The target is a RusA family crossover junction endodeoxyribonuclease from Burkholderiaceae, and the binder is a nanobody. Residues are numbered sequentially along each chain.

Target sequence: MTLTAIRFVVPGQPVAKGRARARLSRTREGRDFIQQYTPADTRAYERSVAFEAKIAMERRTPITGALVLIVHAYFGIPASWPQWKQREARSGLVVPTGRPDWDNIGKICSDAMNKVVYRDDSAIVDACVRKRFSRDPRIEIEVRTLNPLRREEPELLDENMVSET

Starting nanobody, the first template: QVQLQESGGGLVQAGGSLRLSCVASGRTIEDDIVVWFRQAPGKERKFVAAIFEFYTRYAESVKGRFTISRDNAKNTVHLQMNSLKPEDTAVYYCHSFVFEEGEDYWGKGTQVTVSS

The predicted pose of the binder on its target:
């Protein structure tokens, strides 16, 4: 049975692919220094995406061929907003225009699915990332095979039966 | 050589409990996604439960009855199965998925039979 699409949900506030960060740290002698690090929440979120992707794949092998990625990122509605704005956020009239950026959300998702859903995210030829508000913060991910342009099947049009292999 | 060995299956009456174990040798599975599947006669293997770090996931049919857990000191993952039903009868398979490498390993399975 050929898998053509997979859909799954990653619960929780969406997190974007982070860059290495610096923090001020202190030696035992009390001297300050700059320490480089990868944000822990970025790494943990990437692993949660991989986990949900693996569950959704069940025992199937990675999908081959050209792929389409669709990501809906649902952010929590700030409780501090006035009620009319919270209602407009729920209905989609108000949408998230702040950080994290759409491309970094797409990147954390696509990186997490390498060797799980597909071998390499280079196979993604179409992608869409949508940012919305919701009472239920989450990311919804769909990966599906690209529906290729239809072409003639030369083997079916060949009257000589020797070429059917 | 990586091997997964399931144990703890057997025959039990409905309402009973069993505890399955999956012991790994040849690699540490602490950082793997470990999944229990089951296969009833004549059916496909179906997802039961999974664990990865602190994340757990259960099939809807087993939520509240089954608990997956990990003992990293023994390189072992457990599946505690309570309130067993005849429809839980199946061969239970341990599956370990190596996230960064994309490799997967399967155990040979252990039979669970729940009589009414």
């Amino acid at each position: 049975m050929t898998l053509t699409a997979i859909r799954f949900v990653v619960p929780g506030q969406p997190v974007a692919k982070g860059r290495a960060r610096a923090r001020l740290s202190r030696t035992r002698e009390g001297r300050d220094f700059i320490q480089q690090y990868t944000p822990a929440d970025t790494r943990a979120y990437e692993r949660s995406v991989a986990f949900e992707a693996k569950i959704a794949m069940e025992r199937r092998t990675p999908i081959t061929g050209a792929l389409v990625l669709i990501v809906h990122a649902y952010f929590g509605i700030p409780a501090s907003w006035p009620q009319w704005k919270q209602r407009e956020a729920r209905s989609g009239l108000v949408v998230p225009t702040g950080r994290p950026d759409w491309d970094n959300i797409g990147k954390i998702c696509s990186d997490a699915m390498n060797k799980v859903v597909y071998r390499d995210d280079s196979a993604i030829v179409d992608a869409c990332v949508r940012k919305r508000f919701s009472r239920d913060p989450r990311i919804e991910i769909e990966v599906r095979t690209l529906n290729p342009l239809r072409r003639e099947e030369p083997e079916l049009l060949d009257e000589n039966m020797v070429s059917e292999t | 050589q990586v091997q997964l060995q399931e144990s703890g299956g057997g025959l039990v009456q409905a309402g009973g409990s069993l505890r399955l174990s999956c012991v790994a040798s040849g690699r540490t599975i602490e950082d793997d996604i470990v999944v229990w599947f089951r296969q009833a006669p004549g059916k496909e293997r179906k997802f039961v439960a999974a664990i990865f770090e602190f994340y757990t996931r259960y099939a809807e049919s087993v939520k509240g009855r089954f608990t997956i857990s990990r003992d990293n000191a023994k390189n072992t993952v457990h599946l505690q199965m309570n309130s067993l039903k005849p429809e839980d009868t199946a061969v239970y398979y341990c599956h370990s998925f190596v996230f960064e490498e994309g490799e997967d390993y399967w155990g040979k399975g252990t039979q669970v039979t729940v009589s009414s």

Every structure and every binding effect below is computed, not measured, and any of them could be wrong.

## Mutant 1: His95Gln

Does His95Gln do anything to binding at all?

Prediction: Yes, it weakens it. The template keeps His95.

Residue 95 is in CDR3 of the binder. In the template, His95 hydrogen-bonds to the target's Lys54, and in the mutant Gln95 is modelled making a hydrogen bond to the same lysine. Both side chains are polar and both reach the partner, so the listed contacts do not explain the loss. The lesson is a modest one: keeping a named hydrogen bond does not guarantee keeping the predicted affinity.

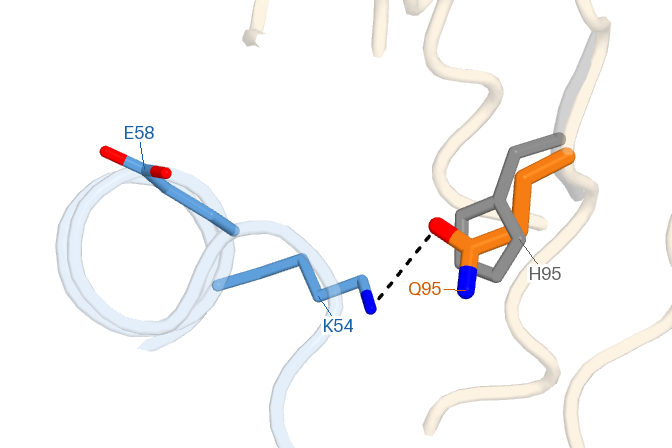
Close-up of His95Gln, with the old side chain in gray, the new one in orange, and the target's Lys54 and Glu58 in blue. Throughout, dashed lines are the polar contacts of just the one model drawn; a bond that most other predictions lack is treated as absent in the text.

## Mutant 2: Arg57His

Up, down, or flat: binding after Arg57His?

Prediction: Down. The template keeps Arg57.

Arg57 belongs to the binder's CDR2. There it packs against the target's Phe51 and forms a salt bridge with the target's Glu52. The placement of His57 is too uncertain to say which contacts it makes. A likely reason for the drop is charge: arginine carries a full positive charge to set against Glu52, while histidine is mostly neutral near physiological pH.

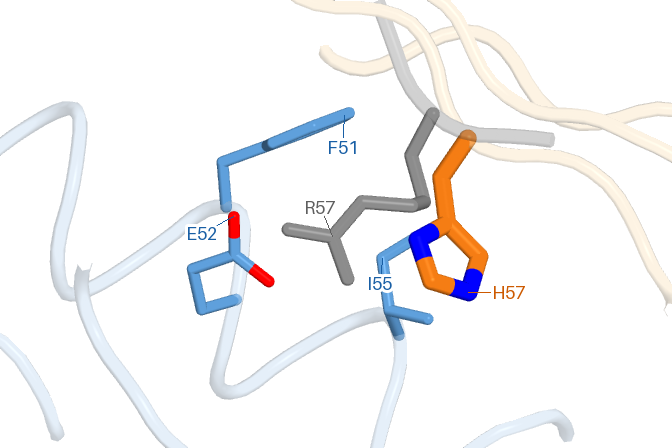
Close-up of Arg57His, shown with the target's Phe51, Glu52 and Ile55.

## Mutant 3: Arg57Lys

How does Arg57Lys look for binding?

Prediction: Promising: binding improves. Lys57 enters the template.

The position is the same as in the previous mutant, but this time the positive charge is kept. Lys57 still forms the salt bridge with the target's Glu52 and still packs on Phe51, and it now packs on the target's Ile55 as well. The extra contact may account for the gain, since lysine's long hydrocarbon chain can lie against greasy neighbors while its charged end meets an acid. Together with the histidine result, this suggests that position 57 needs a full positive charge.

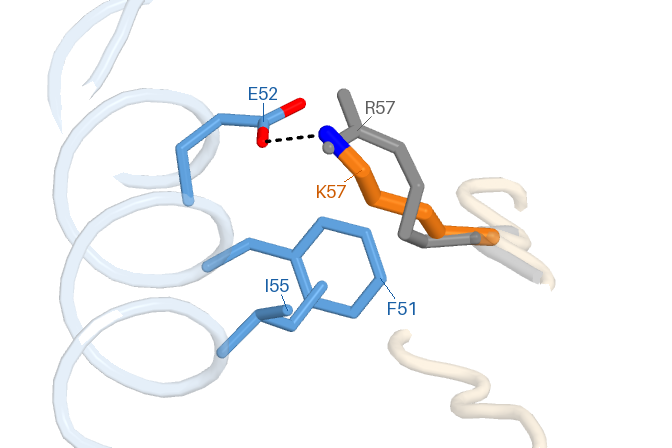
Close-up of Arg57Lys, shown with the target's Phe51, Glu52 and Ile55.

## Mutant 4: His95Glu

Pick the right word for the His95Glu variant's binding: stronger or weaker?

Prediction: Neither; about equal. The template stays with His95.

His95 in CDR3 hydrogen-bonds to the target's Lys54. Glu95 replaces that hydrogen bond with a salt bridge to the same lysine. An acid is a natural partner for a lysine, yet the swap brings no predicted gain. One plausible reading is that the new attraction is offset by the cost of stripping water from two charged groups. Glutamine was predicted to be worse here, so glutamate is the better tolerated of the two replacements.

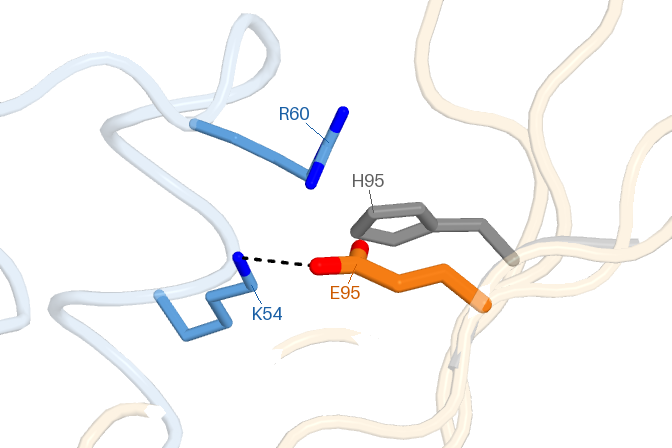
Close-up of His95Glu, shown with the target's Lys54 and Arg60.

## Mutant 5: Asp104Asn

Claim: the Asp104Asn variant is a better binder than the template. Agree or disagree?

Prediction: Agree, it binds better. Asn104 joins Lys57 in the template.

Asp104 lies late in CDR3 and has no steady contact with the target. Asn104 is nearly the same size but uncharged. It is modelled hydrogen-bonding to the target's Lys54 and packing against the target's Leu157. These new contacts probably contribute to the gain, and a neutral side chain should be easier to settle beside a greasy leucine than a charged one.

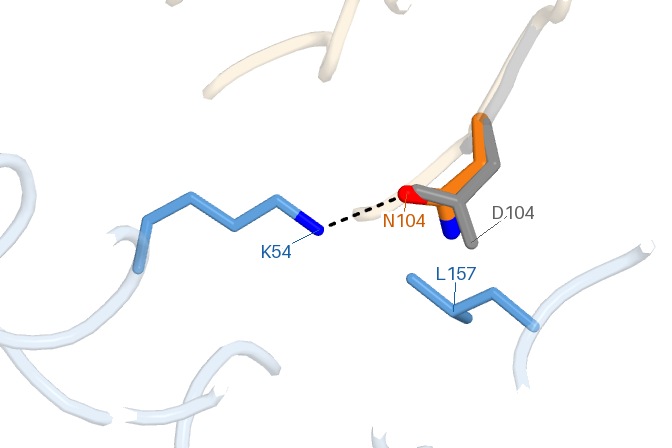
Close-up of Asp104Asn, with the old binder laid onto the new pose and the target's Lys54 and Leu157 drawn.

## Mutant 6: Ala50Pro + Tyr105Phe

Does Ala50Pro + Tyr105Phe do anything to binding at all?

Prediction: Yes, it weakens it, and by a large margin. Neither mutation is kept.

Ala50, at the start of CDR2, packs on the target's Phe51 and Ile55, and Pro50 is modelled doing the same. In CDR3, Tyr105 has only a marginal contact with the target's Ser163, which Phe105 loses. Elsewhere, the binder's Glu44 gains a salt bridge with the target's Arg59, and the binder's Arg45 no longer sits near that like-charged residue. Those changes look favorable, so the contacts do not explain the large drop. Proline does restrict the backbone, which could matter at position 50, but the two mutations were not separated.

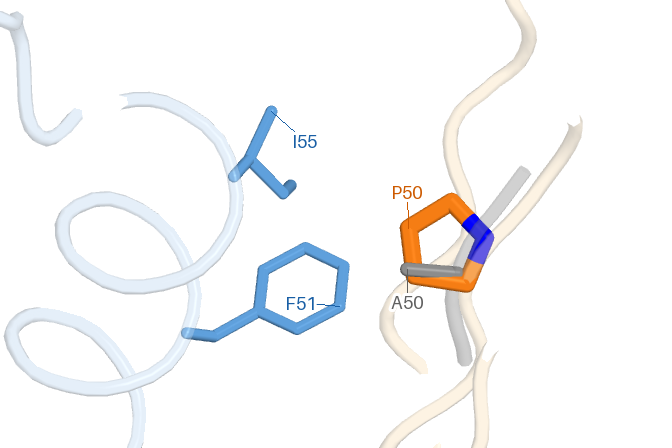
Close-up of Ala50Pro, shown with the target's Phe51 and Ile55.

## Mutant 7: Ala50Ser + Lys57Arg

Up, down, or flat: binding after Ala50Ser + Lys57Arg?

Prediction: Down, and far down. The template keeps Ala50 and Lys57.

Both residues are in CDR2. In the template, Ala50 packs on the target's Phe51 and Ile55, while Lys57 packs on the same pair and pairs its charge with the target's Glu52. The model does not place either replacement reliably, so their contacts cannot be compared. Serine puts a polar group where alanine faces two greasy residues, which may be part of the problem. Arginine at 57 was already predicted to be weaker than lysine, though not by so much. The pair shares the blame.

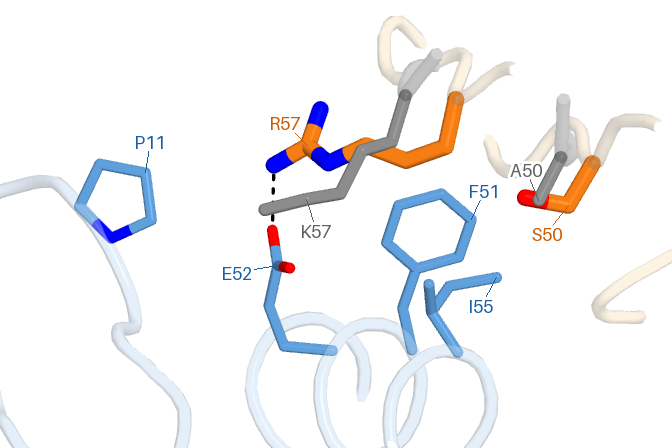
Close-up of Lys57Arg and Ala50Ser, shown with the target's Phe51, Glu52 and Ile55.

## Mutant 8: Phe52Tyr

How does Phe52Tyr look for binding?

Prediction: Poor; binding deteriorates. Phe52 stays.

Phe52, in CDR2, packs on the target's Arg47 and Phe51. Tyr52 keeps both contacts and even adds a hydrogen bond to Arg47, but the modelled pose shifts. Tyrosine is phenylalanine with one added hydroxyl, so the likely cost lies in making room for that polar group. The extra hydrogen bond does not appear to pay for it.

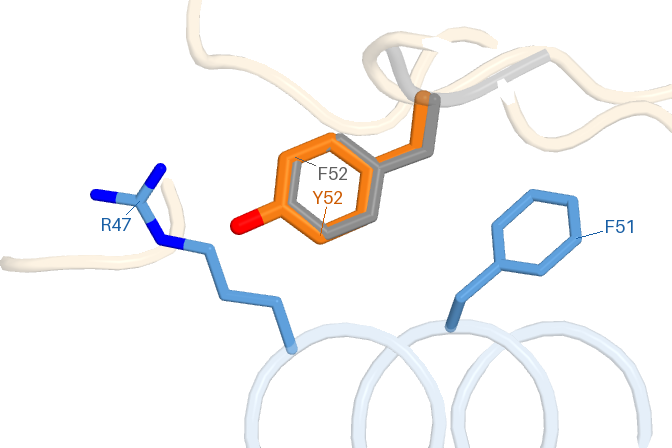
Close-up of Phe52Tyr, shown with the target's Arg47 and Phe51.

## Mutant 9: Gly102Ser

Pick the right word for the Gly102Ser variant's binding: stronger or weaker?

Prediction: Weaker, by a wide margin. Gly102 stays.

Gly102 is in CDR3 and makes only a slight contact with the target's Lys115. Ser102 is not placed with confidence, so no new contact can be read from the model. Such a large drop from so small a side chain suggests that glycine matters for the shape of the loop rather than for what it touches. Glycine has no side chain and can adopt backbone shapes that other residues resist.

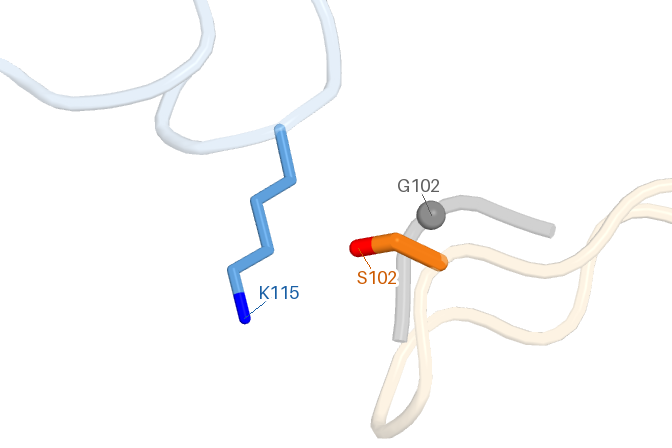
Close-up of Gly102Ser, shown with the target's Lys115.

## Mutant 10: Tyr55Trp + Phe97Pro + Gly102Leu

Claim: the Tyr55Trp + Phe97Pro + Gly102Leu variant is a better binder than the template. Agree or disagree?

Prediction: Disagree; it binds far worse. All three mutations are dropped.

In the template, Tyr55 of CDR2 packs on the target's Ser48 and Phe51 and hydrogen-bonds to the backbone of the target's Ala44. Phe97 of CDR3 packs on the target's Lys54 and Val116, and Gly102 has its slight contact with Lys115. None of the three new side chains has a trustworthy position. Replacing Phe97 with proline removes an aromatic ring, and Gly102 has already proved sensitive to serine, so either could contribute. The result cannot be assigned to one mutation.

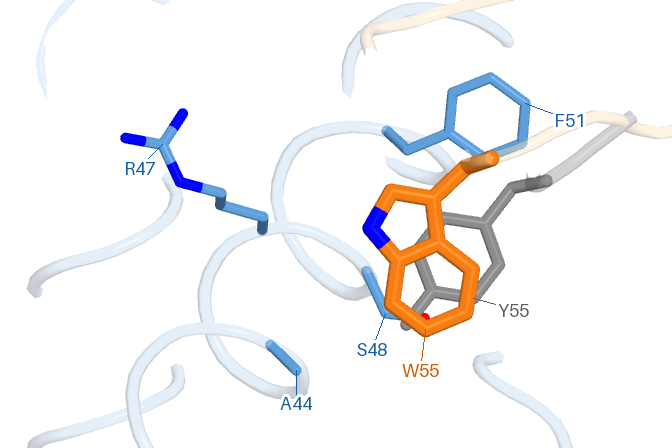
Close-up of Tyr55Trp, shown with the target's Ala44, Arg47, Ser48 and Phe51.

## Mutant 11: Thr56Lys

Does Thr56Lys do anything to binding at all?

Prediction: Not really, it's neutral. The template keeps Thr56.

Thr56 sits in CDR2 at the margin of the interface, with only a faint contact to the target's Phe51. Lys56 has the same faint contact. A longer, charged side chain that finds no new partner would be expected to change little, and that is what is predicted.

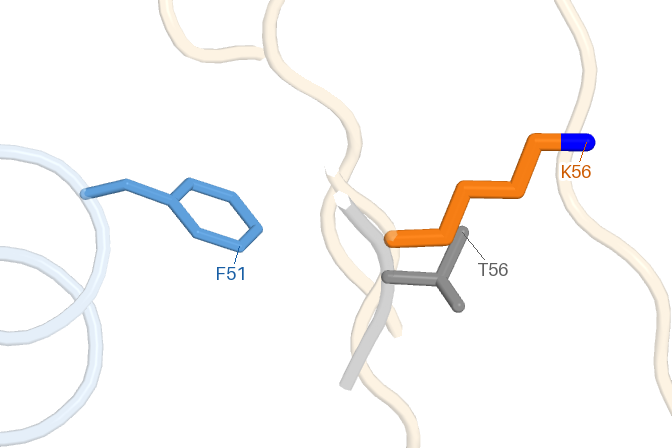
Close-up of Thr56Lys, shown with the target's Phe51.

## Mutant 12: Glu53Asp + Glu101Thr

Up, down, or flat: binding after Glu53Asp + Glu101Thr?

Prediction: Up. Asp53 and Thr101 join Lys57 and Asn104 in the template.

Glu53 of CDR2 packs on the target's Arg47 and forms a salt bridge with it. The shorter Asp53 gives up the packing but keeps the salt bridge. At the same time, the binder's Asp31, in CDR1, gains its own salt bridge with Arg47. Two acids now face one arginine, a plausible source of the gain. In CDR3, residue 101 has only a slight contact with the target's Lys115 before and after. Its share of the improvement is unknown, because the mutations were made together.

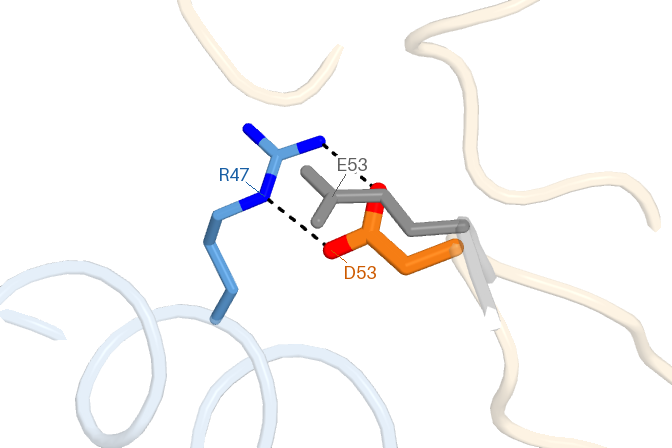
Close-up of Glu53Asp, shown with the target's Arg47.

## Mutant 13: Ile51Tyr + Lys57Arg

How does Ile51Tyr + Lys57Arg look for binding?

Prediction: Poor; binding deteriorates badly. Ile51 and Lys57 stay.

Both positions are in CDR2. Ile51 only grazes the target's Phe51, and so does Tyr51. Arg57 keeps everything Lys57 had: packing on the target's Phe51 and Ile55, and the salt bridge with Glu52. The visible loss is elsewhere, where the binder's Tyr55 no longer hydrogen-bonds to the backbone of the target's Ala44. The much bulkier tyrosine at 51 may disturb the loop around it, but the pair was not split, so this remains a suspicion.

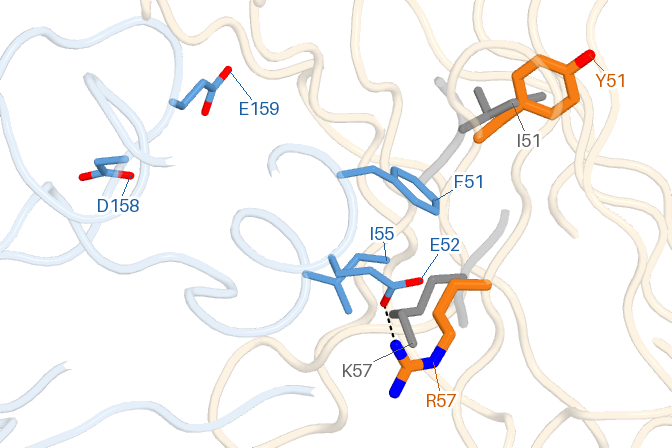
Close-up of Lys57Arg and Ile51Tyr, shown with the target's Phe51, Glu52 and Ile55.

## Mutant 14: Thr28Ser + Tyr55Leu + Phe99Leu

Pick the right word for the Thr28Ser + Tyr55Leu + Phe99Leu variant's binding: stronger or weaker?

Prediction: Stronger. All three mutations enter the template.

Residue 28, in CDR1, has no steady contact with the target in either form. In CDR2, Leu55 loses Tyr55's hydrogen bond to the backbone of the target's Ala44 but still packs on the target's Ser48 and Phe51. In CDR3, Phe99 packs on the target's Arg47 and Ala50, while Leu99 keeps only the contact with Ala50. On paper the mutant loses contacts, so the list does not explain the gain. It does suggest that the hydrogen bond from Tyr55 is dispensable in this combination. Which mutation helps is not resolved.

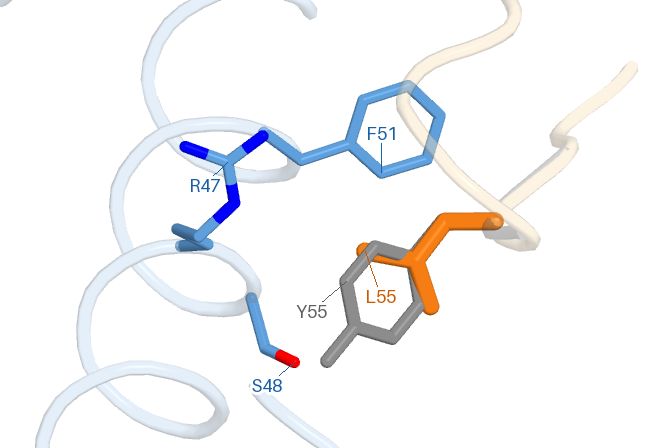
Close-up of Tyr55Leu, with the old binder laid onto the new pose and the target's Arg47, Ser48 and Phe51 drawn.

## Mutant 15: Ala50Val + Asp53Leu + Thr101Ile

Claim: the Ala50Val + Asp53Leu + Thr101Ile variant is a better binder than the template. Agree or disagree?

Prediction: Disagree; it binds worse. The template is unchanged.

Val50 still packs on the target's Phe51 and Ile55, and Ile101 still has only a slight contact with Lys115. The clear change is at position 53, where Leu53 packs on the target's Arg47 but cannot form the salt bridge that Asp53 had. Other contacts go too: the binder's Asp31 loses its salt bridge with Arg47, Ile33 its packing on Phe51, and Arg45 its salt bridge with the target's Glu159. Lost charge pairing is a reasonable explanation, though the three mutations share the result.

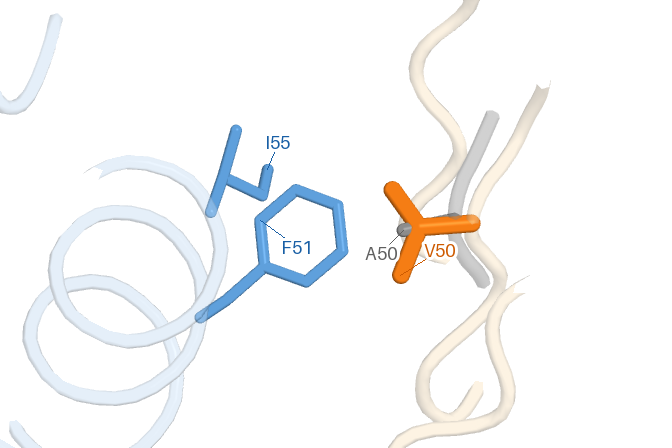
Close-up of Ala50Val, shown with the target's Phe51 and Ile55.

## Mutant 16: Asp31Gly + Asp53His + Phe97Ile

Does Asp31Gly + Asp53His + Phe97Ile do anything to binding at all?

Prediction: Yes, it weakens it, severely. None of the three is kept.

Asp31 and Asp53 both form salt bridges with the target's Arg47. Gly31 has no steady contact, and His53 offers a hydrogen bond and packing in place of the salt bridge. In CDR3, Ile97 still packs on the target's Lys54 but loses Phe97's contact with Val116. Elsewhere, the binder's Arg45 loses its salt bridge with Glu159, and Lys57 no longer packs on Glu52. Removing both acids that face Arg47 probably hurts, but the share due to Phe97Ile cannot be separated.

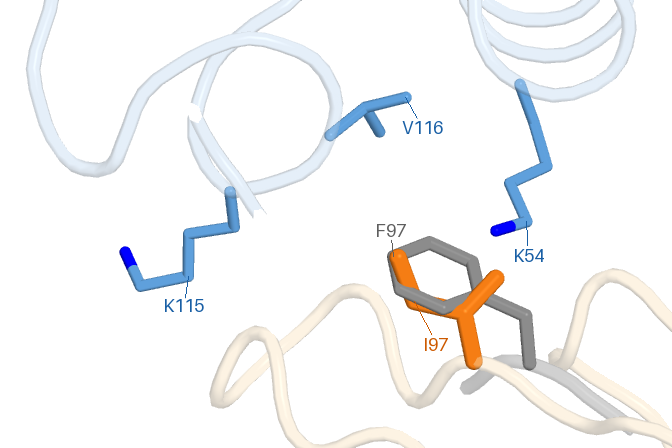
Close-up of Phe97Ile, shown with the target's Lys54, Lys115 and Val116.

## The best design

The best design is the template that came out of mutant 14. It carries Thr28Ser, Glu53Asp, Tyr55Leu, Arg57Lys, Phe99Leu, Glu101Thr and Asp104Asn, and is predicted to bind far better than the starting nanobody.

Final sequence: QVQLQESGGGLVQAGGSLRLSCVASGRSIEDDIVVWFRQAPGKERKFVAAIFDFLTKYAESVKGRFTISRDNAKNTVHLQMNSLKPEDTAVYYCHSFVLETGENYWGKGTQVTVSS

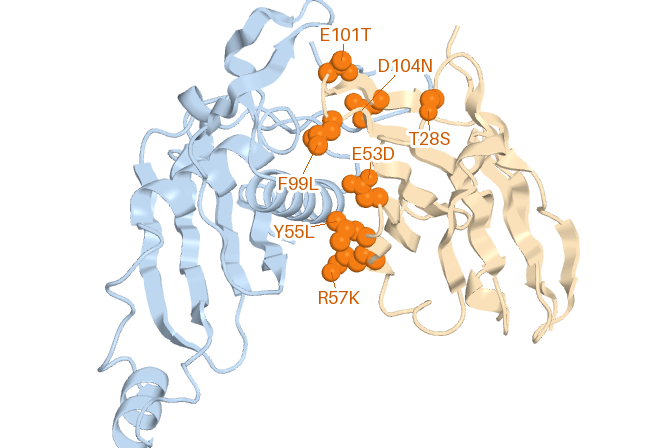
The whole final complex, with the target in pale blue, the binder in pale orange, and the side chains that differ from the start as orange spheres.

## What this target wants from a binder

The predictions favor a binder that matches charges around a greasy center. The target's Phe51 and Ile55 form that center, with Arg47, Glu52 and Lys54 nearby.

At position 57, the predictions favor lysine, which pairs with Glu52 and lies along Phe51 and Ile55. Arginine is second best, and histidine is worse than arginine. Facing Arg47, they favor acids at 31 and 53. Leucine or histidine at 53 appeared only in losing combinations.

Position 50 is best left as alanine: proline, serine and valine all came with losses, though never alone. Position 52 favors phenylalanine over tyrosine. At 55, leucine is acceptable within a winning combination, while tryptophan appeared in a losing one.

In CDR3, keep Gly102, since even serine is predicted to be very costly. Keep the aromatic ring of Phe97, with the caution that its replacements were tested only in groups. Asn104 is favored over aspartate, and in the final model it packs on Leu157. At 95, histidine and glutamate look equivalent, and glutamine weaker.

The main thing to avoid is judging a mutation by its contacts alone. Several mutants kept or gained contacts and were still predicted to bind worse.